# Mutating a minibinder against Pneumocystis 5'-deoxynucleotidase

Target, Pneumocystis 5'-deoxynucleotidase: MYRMSIISMLCTEPSINRDKCIKMALIHDMAECIVGDITPFDKISPEEKHQRELEAMITLTSKILPKTRSQAAKEMIDLFLEYEEGKTPEALFVKDIDKFELLVQMVEYEKRTRKNLQQFLCVIPKIRNSLILEWVNDVLKEREEFWASINQ

Starting binder: SLEELIKELMEAEIERLIREIIRMLKENGIMSDEELEEFIEELKRNSKKRRAMIFKLLYQDLKESESGSGSRRRRRIIRLIQRAVNIMIKLYL

Here is the predicted structure of the unmutated complex.
């Protein structure tokens, strides 16, 4: 759940604000917890779903933070929206981390279940950050070694 | 915008497919009420991207049990799951 924030701590690129990436990843993880409460079994429109996500984010920030908190709540909402818009270097970096984390999860599932999930390798061409692509190569090597050990 | 409309239609189709898959898993006795409840809870605990992996794992489980001889209904469930996974990958990944 908080793995994207931990991975963001490994950012060594001087042009990217690492602390901002960590905060953004935490906010993204919190928003996904809220979205997880809206299951595919509820009959709601996509517009209503997005509105509920935004309202839940606003409510969470308002409920948790006292009145001196209006600036902190604003920062959290701004980071949420910045990530969704996906245009700043930090948002692009965190989106690449999200794709990388998906690949880590894929390999963990493959190791646990012995079922091939190669269909999810499709995210790799969408990853642009060169540091993160180095990490992807390490994960793919781990995956290759696992499947080689099983197929022996 | 057109992009937003396409996203809305794809999300609606995913929701429709998941509801149909759940219904058929129950009606065809593939999952007990207890197993289905656990499966739904697993879906709720996971993000939209990870739900695609959970459905892909289910697809492979059903494909393995089909290899001997499967019913037409089991094969239909498999097709619905594959379609749902493909749409989730396109939309969320």
């Amino acid at each position: 759940m908080y793995r994207m924030s931990i991975i963001s701590m490994l950012c060594t690129e001087p042009s990217i604000n690492r602390d901002k990436c960590i905060k953004m990843a935490l906010i993204h993880d919190m928003a996904e917890c809220i979205v997880g409460d809206i299951t595919p079994f509820d009959k709601i429109s996509p517009e209503e779903k997005h509105q509920r996500e935004l309202e839940a984010m606003i409510t969470l920030t308002s409920k948790i933070l006292p009145k001196t908190r209006s600036q902190a709540a604003k920062e959290m909402i701004d980071l949420f929206l910045e990530y969704e818009e996906g245009k700043t270097p930090e948002a692009l970096f965190v989106k690449d981390i999200d794709k990388f984390e998906l690949l880590v999860q894929m390999v963990e599932y493959e190791k646990r279940t012995r079922k091939n999930l190669q269909q999810f390798l499709c995210v790799i061409p969408k990853i642009r950050n060169s540091l993160i692509l180095e990490w992807v190569n390490d994960v793919l090597k781990e995956r290759e070694e696992f499947w080689a050990s099983i197929n022996q | 915008s057109l992009e937003e409309l396409i996203k809305e239609l794809m999300e609606a189709e995913i929701e429709r497919l998941i509801r149909e898959i759940i219904r058929m898993l129950k009606e065809n006795g593939i999952m007990s009420d207890e197993e289905l409840e656990e499966f739904i809870e697993e879906l709720k605990r996971n993000s939209k991207k990870r739900r695609a992996m959970i459905f892909k794992l289910l697809y492979q489980d059903l494909k393995e049990s089909e290899s001997g001889s499967g019913s037409r209904r089991r094969r239909r469930i498999i097709r619905l799951i594959q379609r749902a996974v493909n749409i989730m990958i396109k939309l969320y990944l």

Every structure and binding effect described here was predicted by computer, not measured.

## Round 1: K49R and M53V

In the starting binder, the first template, Lys49 formed a salt bridge with target Asp98, and Met53 lay against target Leu102, Gln105, Met106, Tyr109 and Phe120. With K49R and M53V, the design was inferior by the score. Arg49 kept the bridge but approached the like-charged target Lys99. Val53 reached only Tyr109 and Phe120, probably being too short to fill the site.

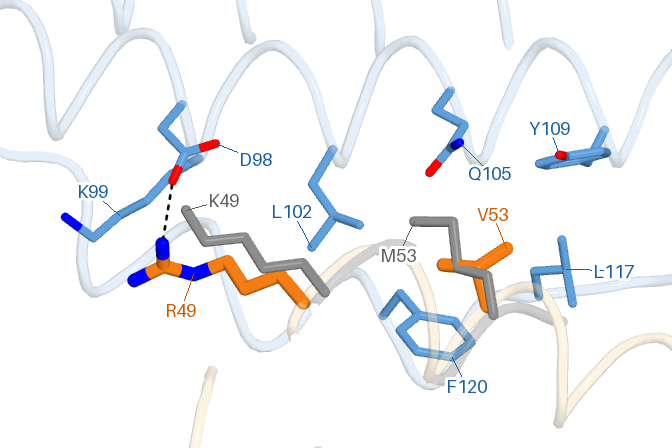
M53V and K49R near target Asp98, Lys99, Tyr109 and Phe120, with old side chains gray, new ones orange and target residues blue. Here and below, any dashes link polar atoms that lie close in one sampled model; only those that persist from model to model count as bonds in the text.

## Round 2: I18K, K49S and L93W

I18K replaced a contact with target Pro40 and Phe41, K49S removed the Asp98 bridge partner, and L93W enlarged a residue touching target Leu102, Phe120 and Val123. The variant scored as far inferior. It could not be placed reliably on the target, so lost pairing, misplaced charge and crowding all remained possible causes.

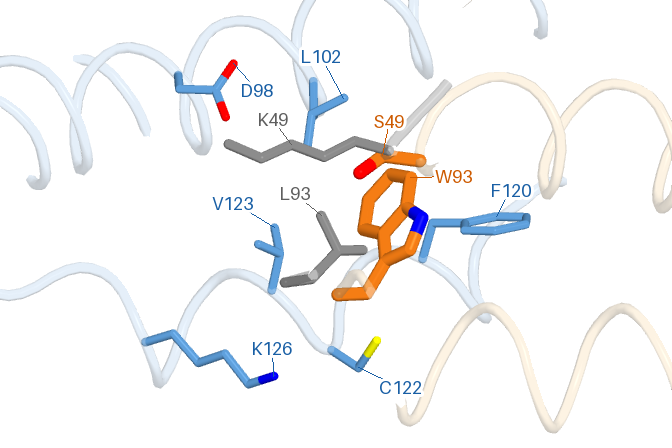
L93W and K49S with target Asp98, Leu102, Phe120 and Val123.

## Round 3: E11A, M53F and I89Q

Binder Glu11 grazed target Pro46, Met53 occupied its largely hydrophobic site, and Ile89 rested on target Gln119 and Phe120. Mutating all three gave a far inferior score and no dependable complex. A rigid ring at 53 or a polar amide at 89 may have fitted poorly.

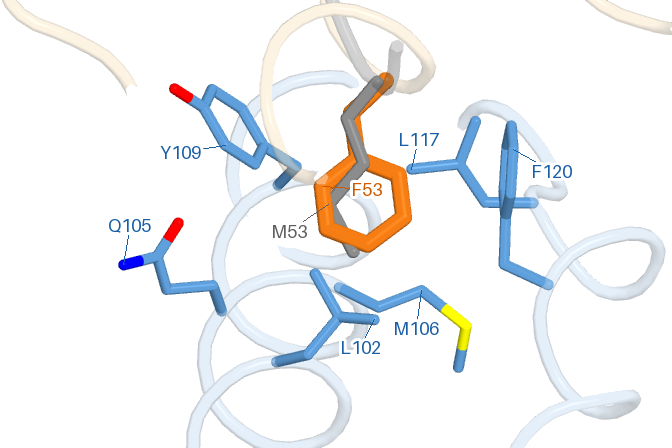
M53F among target Leu102, Met106, Tyr109 and Phe120.

## Round 4: I22Y, K48Y and L93I

Binder Ile22 touched target Phe41, Lys48 sat near the target's like-charged Lys49, and Leu93 met target Leu102, Phe120 and Val123. By the score, the mutant was about equal to the template, which was retained. Tyr22 and Ile93 preserved the old contacts, suggesting tolerance at both positions. Tyr48 leaned on target Lys49 without the charge repulsion, but the combination gained nothing overall.

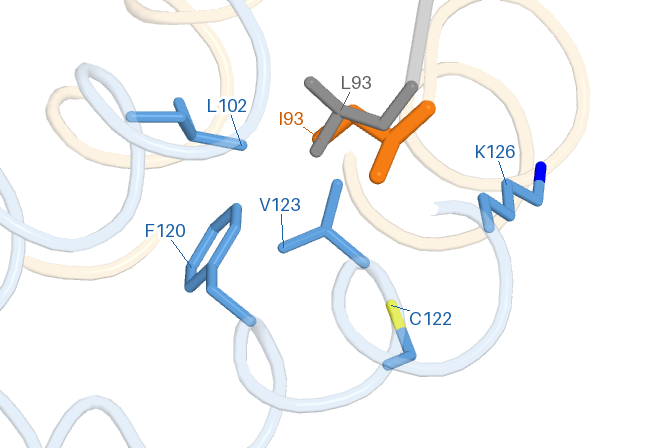
L93I beside target Leu102, Phe120 and Val123.

## Round 5: Q60M and E64Q

Binder Gln60 touched target Lys115 and hydrogen-bonded to the Asn116 backbone, while Glu64 formed a salt bridge with Lys115. The two mutations left the score essentially unchanged, and the template stayed. Met60 retained only the Lys115 contact, and Gln64 made no lasting one. Both polar links seemed dispensable, perhaps because binder Asp61 also paired with Lys115.

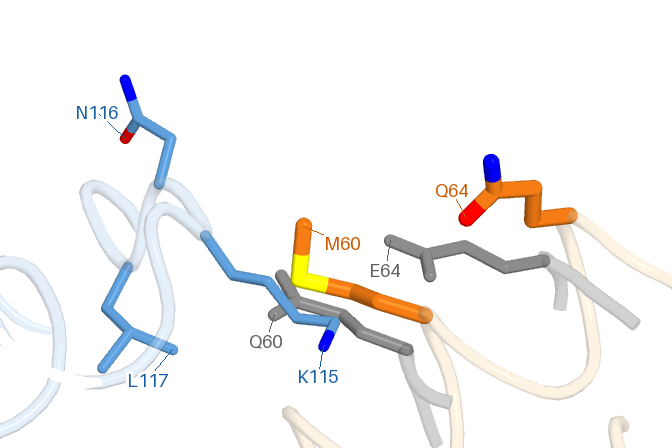
Q60M and E64Q near target Lys115 and Asn116.

## Round 6: L57N and E64R

L57N altered a leucine nestled among target Tyr109, Thr113, Lys115 and Leu117, and E64R reversed a charge facing Lys115. The result was far inferior by the score, with no trustworthy binding mode. Asparagine probably suited the nonpolar contacts poorly, and arginine may have repelled Lys115.

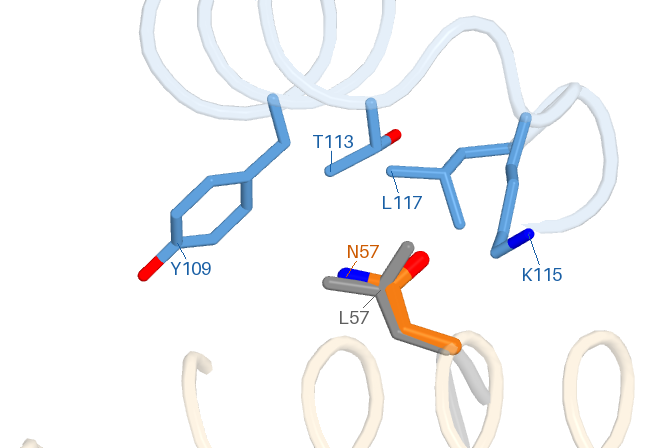
L57N, overlaid on the template's pose, with target Tyr109, Thr113, Lys115 and Leu117.

## Round 7: R50S and Q60S

Binder Arg50 bridged to target Glu101 and touched Gln105, though it lay near the like-charged Arg3. Gln60 contacted target Lys115 and Asn116. Serine at both positions proved inferior by the score. Ser50 hydrogen-bonded to Gln105 but lost the bridge, and Ser60 kept only Lys115. Because round 5 had tolerated losing the Asn116 bond, the cost may have come from position 50 or from the smaller side chain at 60.

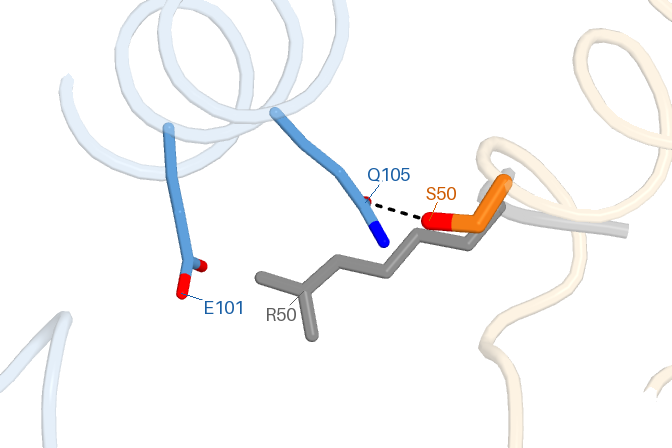
R50S with target Glu101 and Gln105.

## Round 8: E8K and I89N

Binder Glu8 lay against target Pro46 and the like-charged Glu47, and Ile89 against Gln119 and Phe120. The score rated E8K with I89N far inferior, and the modelled placement was unreliable. Lysine should have complemented Glu47, so suspicion fell on the polar residue at 89, as in round 3.

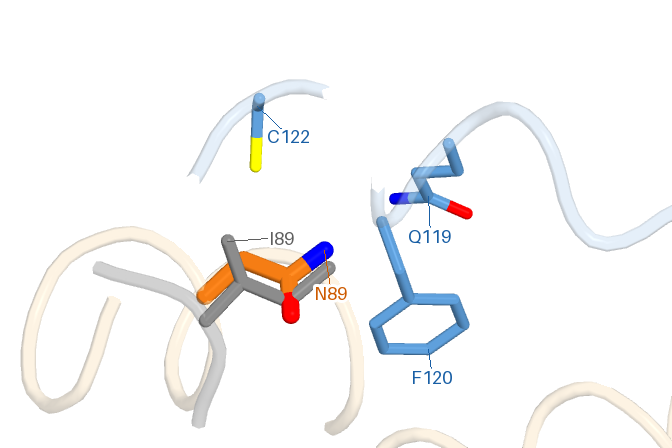
I89N near target Gln119, Phe120 and Cys122.

## Round 9: K48Q, M53Y and L57E

K48Q removed a positive charge near target Lys49, while M53Y and L57E changed neighbouring residues that both touched target Tyr109. This design came out far inferior by the score and had no credible docked structure. A bulky ring and a carboxylate plausibly disrupted the hydrophobic patch.

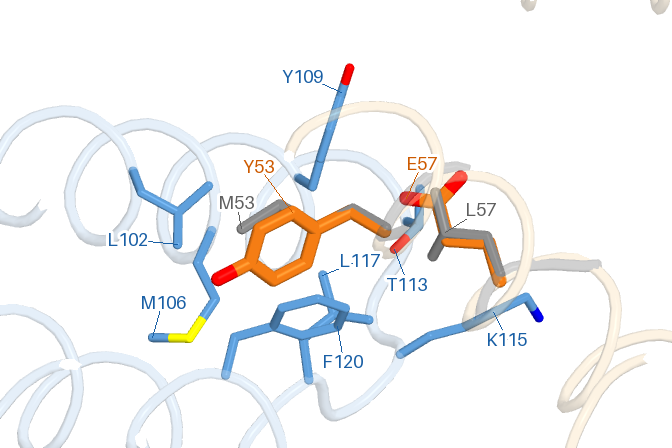
M53Y and L57E, overlaid on the template's pose, with target Leu102, Tyr109, Leu117 and Phe120.

## Round 10: M53A and V85L

M53A cut back the side chain spanning target Leu102 to Phe120, and V85L enlarged one that skimmed Gln119 and Phe120. A far inferior score followed, with the binder's position uncertain. Alanine likely left the site underfilled, although crowding by Leu85 could not be excluded.

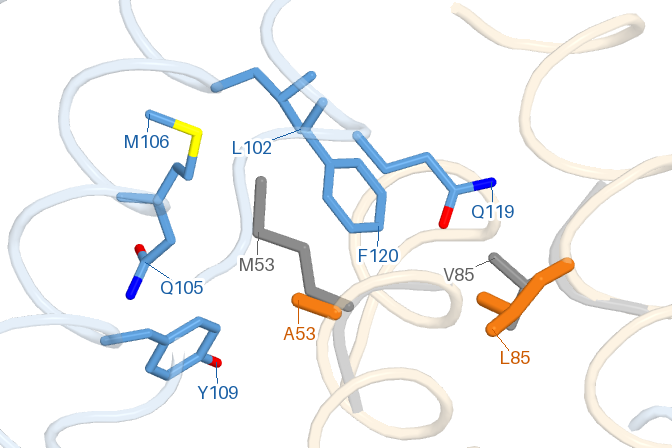
M53A and V85L, overlaid on the template's pose, with target Leu102, Tyr109, Gln119 and Phe120.

## Round 11: M53L and K56G

Beside binder Met53 and its hydrophobic site, Lys56 lay along target Leu117 and Phe120 and hydrogen-bonded to Gln119. M53L with K56G was superior by the score and became the template. Leu53 kept all of methionine's partners, whereas Gly56 only brushed the target. Binder Lys49 gained a bridge to target Glu101, and binder Gln82 replaced Asn86 in bonding to Gln119. Leucine may have filled the site with less flexibility, or removing lysine may have let the helix settle differently.

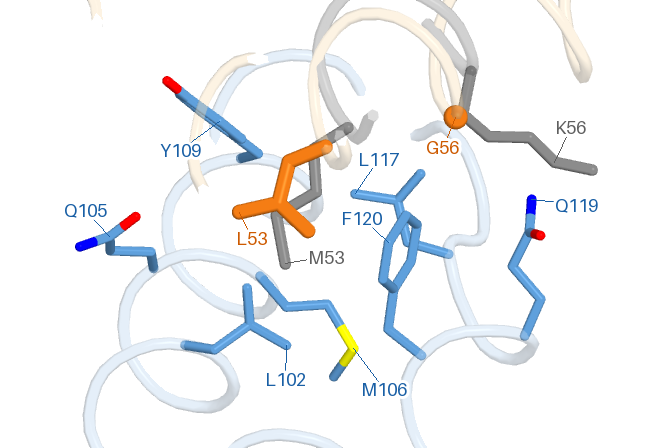
M53L and K56G with target Leu102, Tyr109, Leu117, Gln119 and Phe120.

## Round 12: L53M, I54L and G56K

L53M and G56K reversed the previous mutations, at the hydrophobic site and beside target Gln119, while I54L changed a residue just reaching target Tyr109. Against the new template, the variant scored as inferior. Leu54 contacted Tyr109 more fully and Lys56 recovered its partners, but the bridge from binder Lys49 to target Glu101 disappeared. This supported the Leu53 and Gly56 pair without separating their contributions.

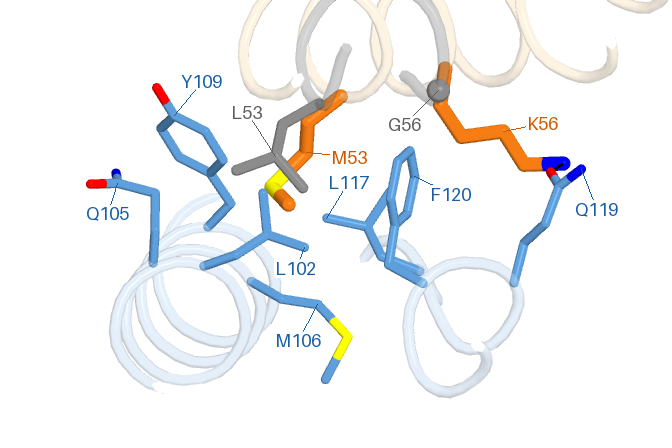
L53M and G56K with target Leu102, Tyr109, Leu117, Gln119 and Phe120.

## Round 13: E8R, E15Q and N46A

In the template, Glu8 had no stable target contact, Glu15 touched target Pro40 and bridged to the target's Lys49, and Asn46 grazed target Tyr109. The triple mutant earned a superior score and took over as template. Arg8 lay against target Pro46 and Glu47, where positive charge was plausibly welcome. Gln15 gave up the bridge and only skirted Pro40, Asp42 and Ile44, while Ala46 made no persistent contact. The contacts did not clearly explain the gain.

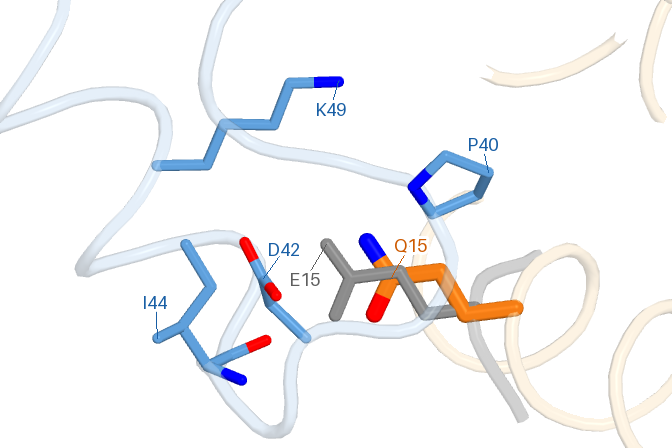
E15Q near target Pro40, Asp42, Ile44 and Lys49.

## Round 14: L53K and E64D

L53K put a charge among target Leu102, Met106, Tyr109 and Phe120, and E64D shortened a residue in marginal contact with target Lys115. By the score this pair was far inferior, and no reliable complex emerged. Burying lysine was the likelier cause, since position 64 had earlier tolerated glutamine.

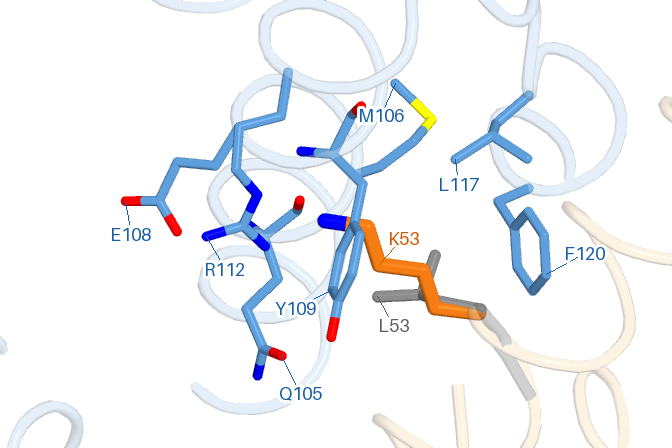
L53K, overlaid on the template's pose, with target Met106, Tyr109 and Phe120.

## Round 15: R50E and L57V

Binder Arg50 now hydrogen-bonded to target Tyr109, and Leu57 still touched Tyr109, Thr113, Lys115 and Leu117. R50E with L57V proved superior by the score and was carried forward. Glu50 only brushed Gln105 and Tyr109, so arginine was not essential in this template. Val57 kept Thr113 and Leu117 and, unlike asparagine or glutamate, remained nonpolar. Elsewhere, binder Gln15 gained a hydrogen bond to the target's Ile38 backbone, and binder Arg19 reached Pro40. A small shift in seating may have helped, but neither mutation could be credited alone.

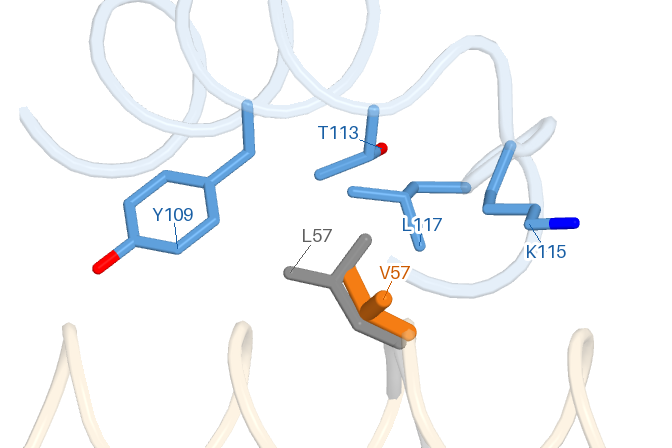
L57V with target Tyr109, Thr113, Lys115 and Leu117.

## The resulting design

The best design carried E8R, E15Q, N46A, R50E, M53L, K56G and L57V. It was far superior to the start by the score, and its interface was predicted with confidence.

Final binder: SLEELIKRLMEAEIQRLIREIIRMLKENGIMSDEELEEFIEELKRASKKERALIFGVLYQDLKESESGSGSRRRRRIIRLIQRAVNIMIKLYL

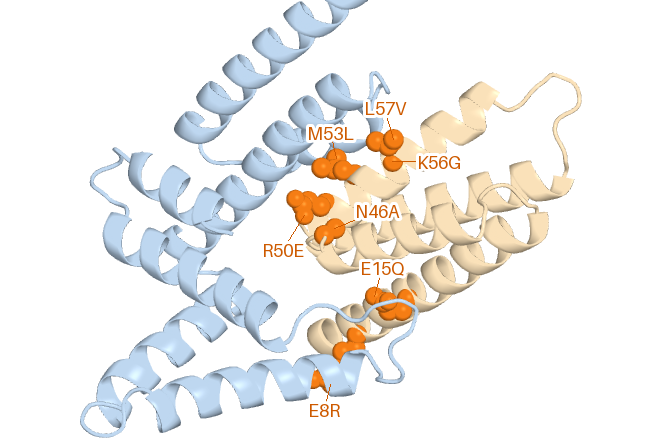
The final complex, with the target pale blue, the binder pale orange and side chains differing from the start as orange spheres.

## What the target wants

The predictions favored a medium-sized aliphatic residue at binder position 53, against target Leu102, Met106, Tyr109 and Phe120. Leucine, paired with Gly56, did best. They also favored nonpolar residues at 57, beside target Leu117, and at 89, beside Phe120, with leucine or isoleucine at 93. Binder residues 18, 22 and 40 supplied further nonpolar contacts with target Pro40 and Phe41.

Around this core, the final model paired binder Lys49 with target Asp98 and Glu101, Lys48 with Glu32, Arg51 with Asp37, and Asp61 and Glu64 with Lys115. Arg8 faced target Glu47, and Gln15 and Arg19 bonded to the target backbone at Ile38 and Pro40.

The predictions argued against small, aromatic or charged residues at 53, polar ones at 57 and 89, and replacing binder Lys49. Because every round combined mutations, these preferences remained inferences from recurring patterns.